Scientist: How does a small helical binder grip a site that is mostly greasy helix, dotted with charges and bordered by a polar loop? The target is a DoxX family protein from Gordonia: MSLLAGAGRALTGLPYIRMGYASASAPGPRVEMAAPLLDKVRAVVPLPVDDAVLVRASGGAMVVGGTMVASSLATRSGAALVAATLVPTTLAGHAFWKETDPAARTQMRTQFLKNTAMLGGLLVIAGST

The starting minibinder has 63 residues: GELAHGLLVRAFAIQHELPRRATKRELRRLERRLAEVGDGEEAEAIERAIRSARKILLSSLFP

The predicted pose of the binder on its target:
Amino acid sequence: MSLLAGAGRALTGLPYIRMGYASASAPGPRVEMAAPLLDKVRAVVPLPVDDAVLVRASGGAMVVGGTMVASSLATRSGAALVAATLVPTTLAGHAFWKETDPAARTQMRTQFLKNTAMLGGLLVIAGST
Amino acid sequence: GELAHGLLVRAFAIQHELPRRATKRELRRLERRLAEVGDGEEAEAIERAIRSARKILLSSLFP
């Protein structure tokens, strides 16, 4: 195992572990911010649990995926799992097209674009051989 | 490859955290300034800036 590849996996996985743990352990105002997205999802798919449970579960999935990548135990599957959590998280937290405050909209757009680049990198890892 | 991607992820995590910390500092400064000014046109402008900063901080709770 290359030390450089292992370092890359640790650098990739660890931030997601930290951020996922925060969401899983103390969702706080994330729940309210996620609610519009979750309402739209419920129009198509039954989700018979609280918004808070969904936010915690998303955080937990991010912890698991980040750990799989960082530990090198299941790097491809872990990258796919993180990618899967990143999409709804981005739509919930960085919906710049709904934001009317110019400064907040600009910041959300920046984070949205950052996450598209992050998603691309995760998909490259998930598709690697 | 994997190292390059990992470094990019780390750089974005830092990029995310530094603006978040700066926004928290600015929010505290604005709140102190509002207490000094009290009421009027300047207070209303400060209150708008506070609301903007709070929206940014809320969004920053998401990766």

Colleague: It has to fit nonpolar surfaces together while finding partners for the polar groups it covers. Every structure and binding effect here comes from computation, not measurement.

Scientist: After S59L in the binder's second helix, how well does it bind?

Colleague: Probably far less well. S59 hydrogen-bonds to the target's H94 and G93 backbone and rests against M108. Leucine is bulkier and cannot make those bonds, which may explain why no reliable pose emerges. The starting design remains the parent.

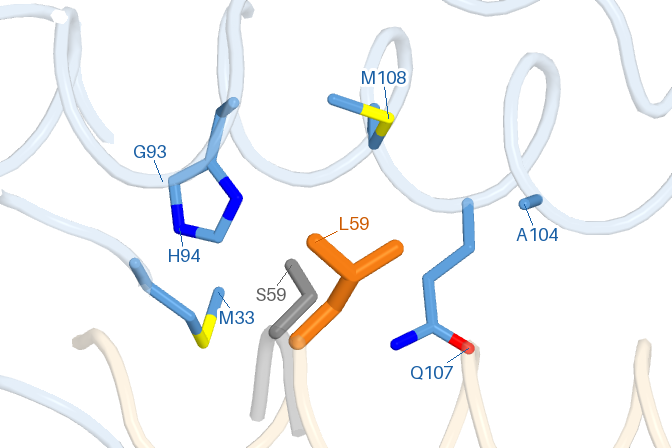
S59L near target G93, H94 and M108, with the old side chain gray, the new one orange and target residues blue. Here and below, any dashes link polar atoms that lie close in one sampled model; only those that persist from model to model count as bonds in the text.

Scientist: If I introduce L58K next door, does binding go down?

Colleague: No, it is predicted to hold steady. Lysine keeps leucine's contacts with target P29 and M33, presumably through its long carbon chain, and adds a salt bridge to E32 for no clear gain. L58 stays.

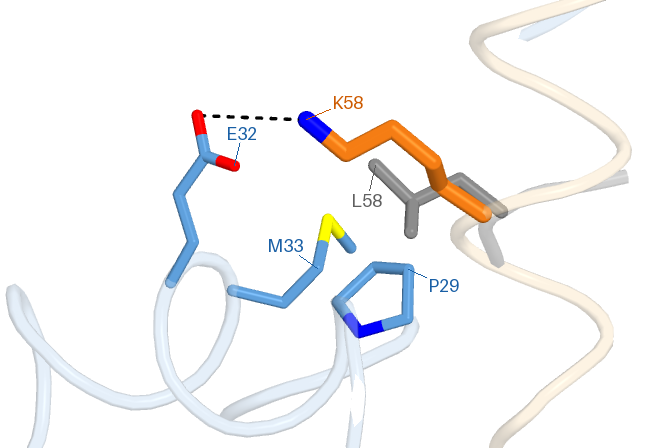
L58K beside target P29, E32 and M33.

Scientist: Do H5Y, I56L and L61M together push affinity up or down?

Colleague: Far down, in the prediction. In the parent, H5 touches target T12, G121 and I125, I56 meets A103, A104 and Q107, and L61 lies against P29 and R30. The variant has no dependable pose, and no single substitution can be blamed. All are dropped.

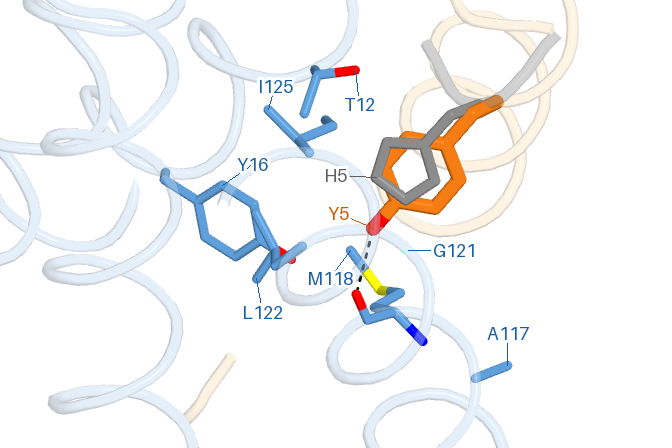
H5Y near target T12, G121 and I125.

Scientist: Say whether F12A, S59A and L61A together hurt or help.

Colleague: They hurt predicted binding, leaving the pose uncertain. Alanine shortens F12, which covers target K114 and M118, removes the S59 hydroxyl and trims L61. Any of these losses could matter, and the parent stands.

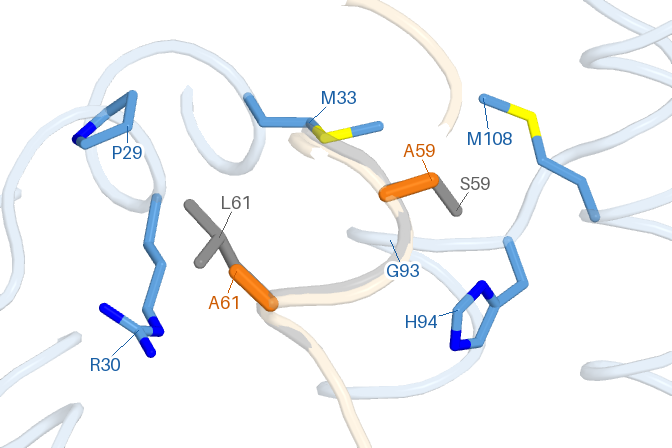
S59A and L61A near target P29, R30, G93 and H94.

Scientist: How well does it bind after V9T in the first helix?

Colleague: Probably better, and this becomes the parent. Threonine, shaped much like valine, touches the same target residues, T12, P15 and M118, while binder L3 loses A7 and G8. A hydroxyl might suit the neighborhood of T12, but the contacts don't explain the gain.

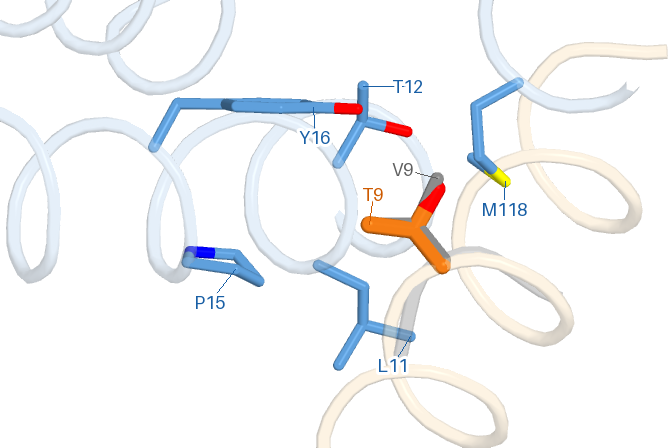
V9T among target T12, P15 and M118.

Scientist: If I introduce L61V, does binding drop?

Colleague: Yes, it is expected to, so L61 stays. Valine retains the contacts with target P29 and R30, including the backbone hydrogen bond to R30. Perhaps its shorter side chain fits less snugly, though the contacts show no difference.

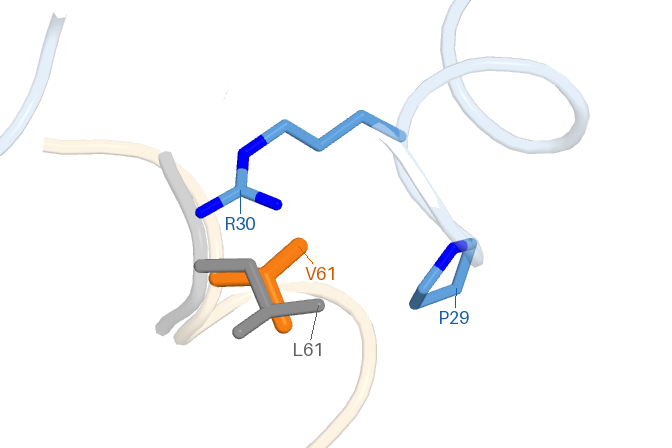
L61V against target P29 and R30.

Scientist: I'd welcome your opinion on whether K55E moves affinity up or down.

Colleague: Down, as modelled. K55 forms a salt bridge with target E99 and touches A104. Glutamate puts a negative charge beside E99, so repulsion is the likely cost. Binder T9 also loses M118. The parent keeps lysine.

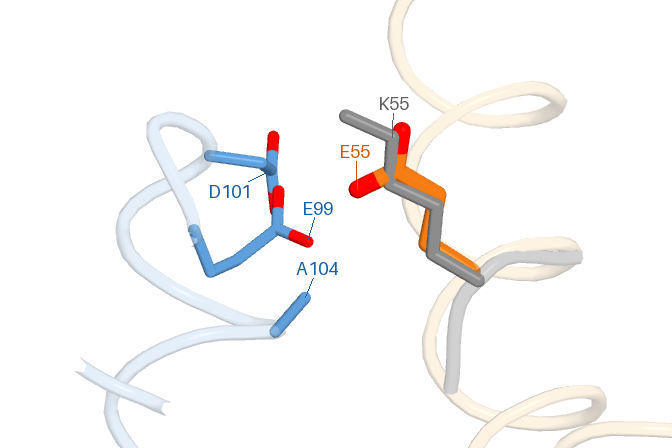
K55E near target E99, D101 and A104.

Scientist: Does R10M hurt or help?

Colleague: It helps predicted binding and is carried forward. Arginine touches only target L11, whereas methionine reaches P15 too. A flexible, uncharged side chain plausibly suits that greasy patch better.

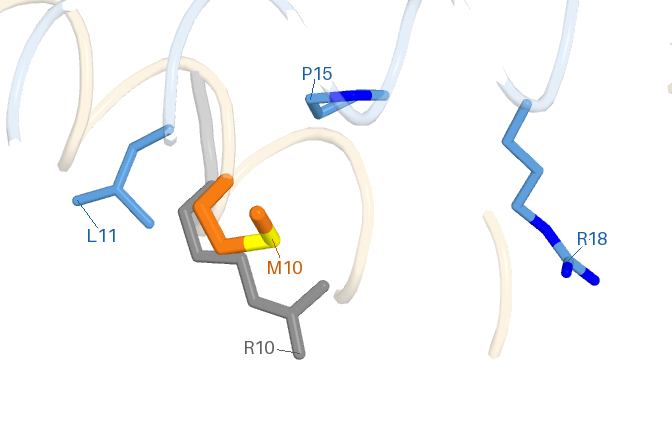
R10M near target L11, P15 and R18.

Scientist: After L7V, how well does it bind?

Colleague: Probably about as well. Leucine leans on target L11 and valine only grazes it, so that contact seems to contribute little. The parent is unchanged.

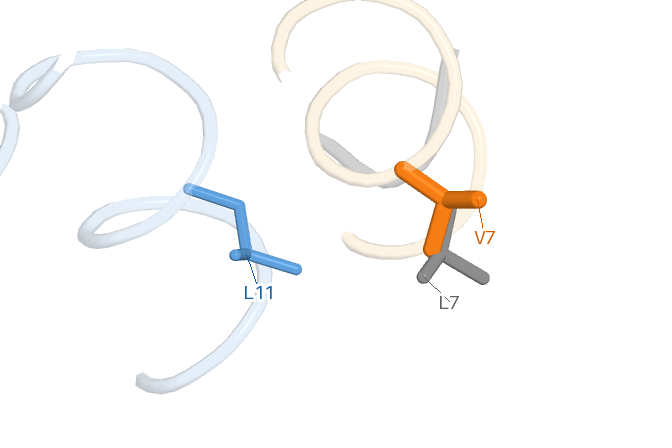
L7V beside target L11.

Scientist: If I combine E2D, L3Y and G6H, does binding go down?

Colleague: Yes, predicted binding falls. E2's salt bridge to target R9, L3's contact with L4 and G6's backbone hydrogen bond to T12 all disappear. Binder H5, L7 and T9 lose contacts too, although P63 gains target Y16. The first helix seems to loosen, but the cause can't be assigned to one substitution. None is kept.

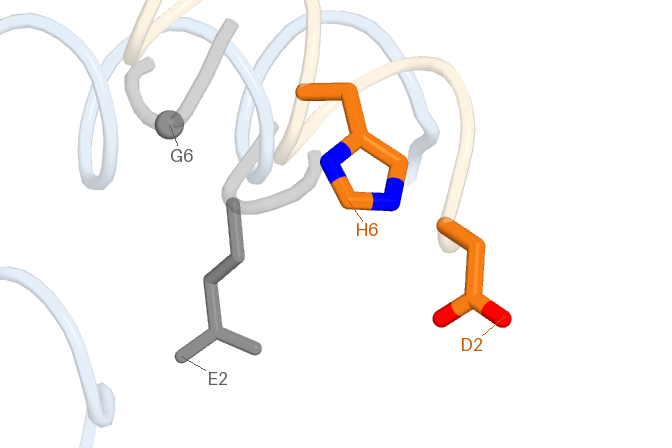
E2D and G6H, with the old binder laid onto the new pose and no target residue near enough to draw.

Scientist: Which way does F12D push affinity?

Colleague: Down, by the computation. Aspartate gains a salt bridge with target K114 and a hydrogen bond to Q111, and binder E17 pairs with R18. But both position 12 and T9 lose M118. The polar gains apparently can't replace that nonpolar packing, so F12 stays.

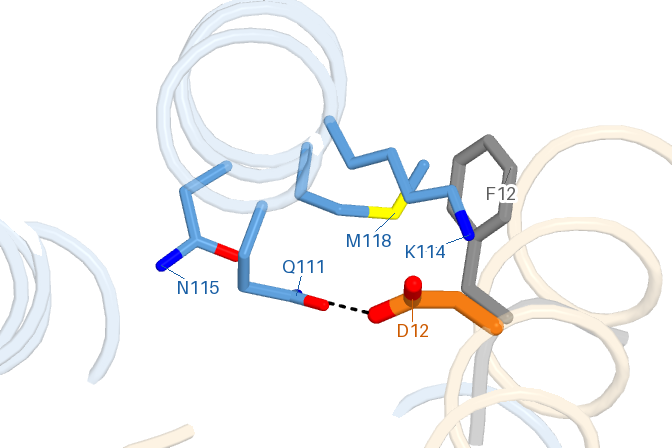
F12D near target Q111, K114 and M118.

Scientist: Say whether L7V, P19D and D39G together hurt or help.

Colleague: They help greatly in the prediction, making this the parent. V7 just brushes target L11, and positions 19 and 39 have no lasting target contact before or after. Binder E17 gains a salt bridge to R18, though that also appears with F12D. Since L7V alone is neutral, the other substitutions may act through the binder's fold: proline strains helices, and glycine accommodates loops. Their effects can't be separated.

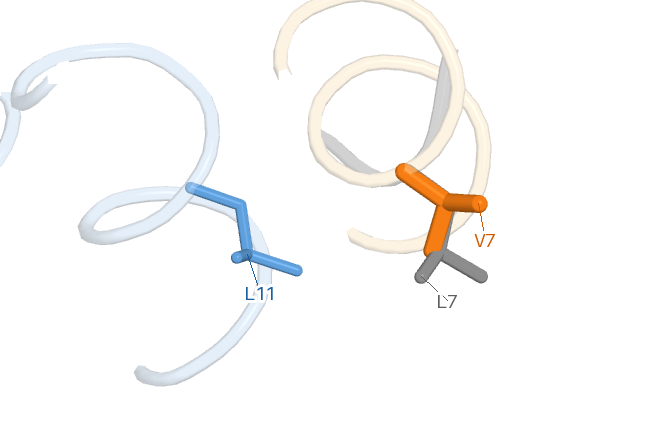
L7V next to target L11.

Scientist: How well does it bind after H5Y, L8M and L58I?

Colleague: Probably about as well, so the parent stands. Y5 keeps histidine's contacts and hydrogen-bonds to the target's M118 backbone, M8 meets M118 more fully than leucine, and I58 still touches P29 and M33. Other contacts are traded, with G6 losing its bond to T12 and T9 losing Y16 and M118. Gains and losses may cancel.

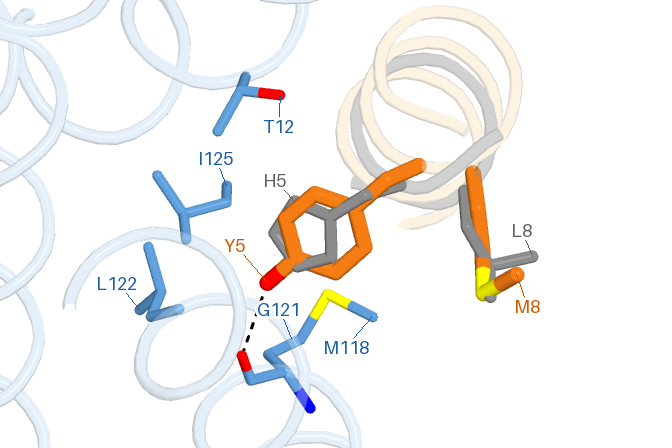
H5Y and L8M near target T12, M118 and I125.

Scientist: If I introduce K55L, does binding go down?

Colleague: No, it is expected to hold. Leucine gives up the salt bridge to target E99 and settles against D101 and A104. Given K55E, avoiding repulsion seems to matter more than keeping the bridge. K55 remains.

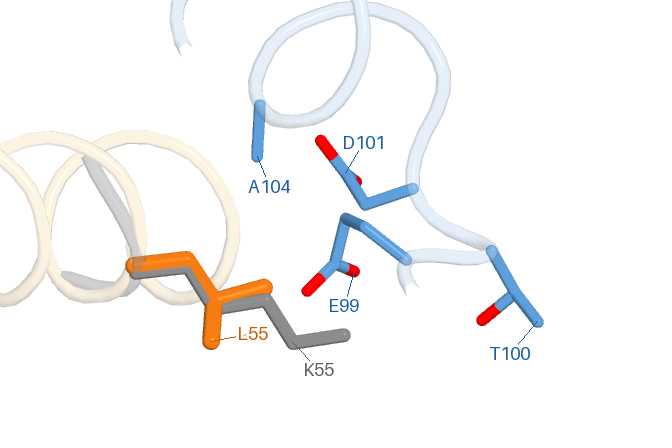
K55L near target E99, D101 and A104.

Scientist: Does L8K send affinity up or down?

Colleague: Neither direction, the prediction suggests. Both side chains only skim target M118, so there is probably little to disturb. L8 stays.

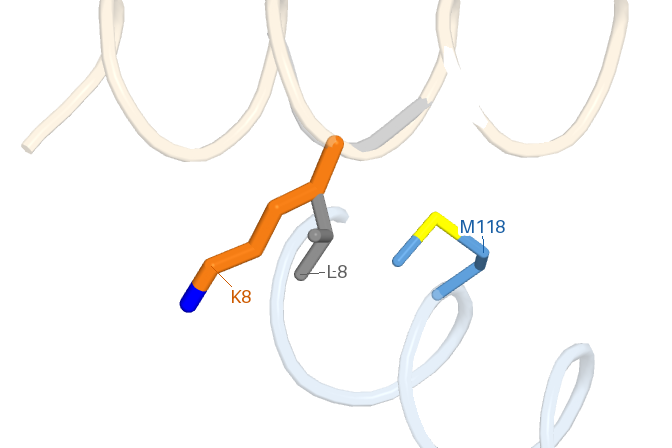
L8K beside target M118.

Scientist: Does the reversal V7L hurt or help?

Colleague: Neither, as modelled. Leucine restores fuller contact with target L11 without evident benefit, matching the earlier swap. The parent keeps valine.

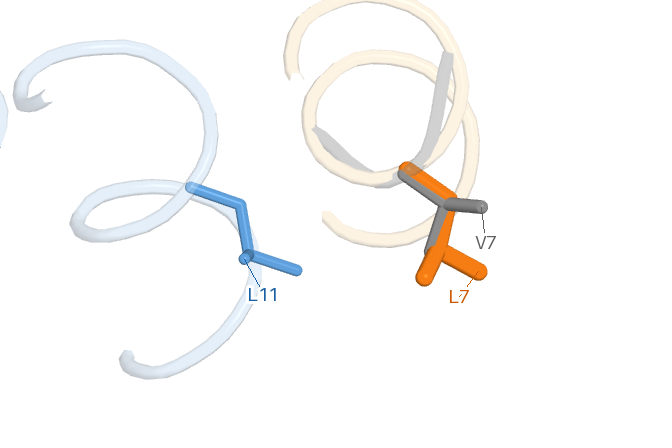
V7L beside target L11.

Scientist: After M10Y, H16S and K55Y, how well does it bind?

Colleague: Probably less well. Y10 retains target L11 and P15, position 16 hardly reaches Q111 either way, and Y55 touches E99 without a salt bridge. K55L loses that bridge harmlessly, so the contacts offer no clear explanation. These are set aside.

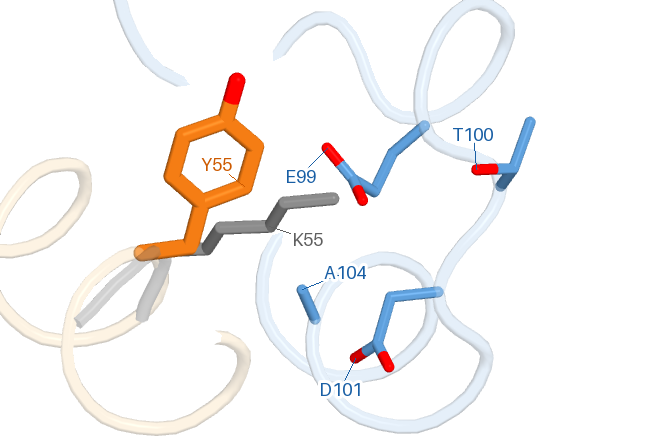
K55Y near target E99, D101 and A104.

Scientist: Which design comes out best overall?

Colleague: The one carrying L7V, V9T, R10M, P19D and D39G. It is predicted to bind far better than the start, with a confidently modelled interface: GELAHGVLTMAFAIQHELDRRATKRELRRLERRLAEVGGGEEAEAIERAIRSARKILLSSLFP

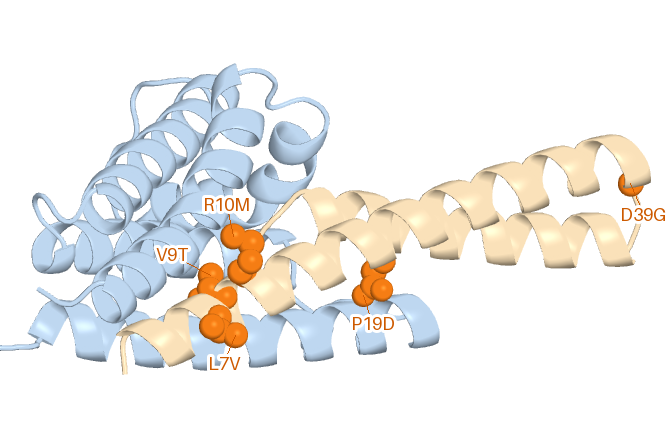
The final complex, with the target pale blue, the binder pale orange and side chains that differ from the start as orange spheres.

Scientist: So what does this target want from a binder?

Colleague: Along the binder's first helix, the predictions favor threonine at 9 by target T12 and P15, methionine at 10 over L11 and P15, and phenylalanine at 12 covering M118. On the second, they favor a small hydrogen-bonding serine at 59 by G93 and H94, and leucine at 61 against P29 and R30. Binder F62 and P63 also make broad contact, around target H94, but are never varied.

Positions 7, 8 and 58 appear tolerant, and 55 accepts lysine or leucine. The predictions argue against a negative charge facing E99, leucine at 59, valine at 61, aspartate at 12, and changing 2, 3 and 6 together. An added salt bridge is no guarantee of improvement, and positions away from the interface deserve attention, since the largest predicted gain comes with substitutions that make almost no target contact.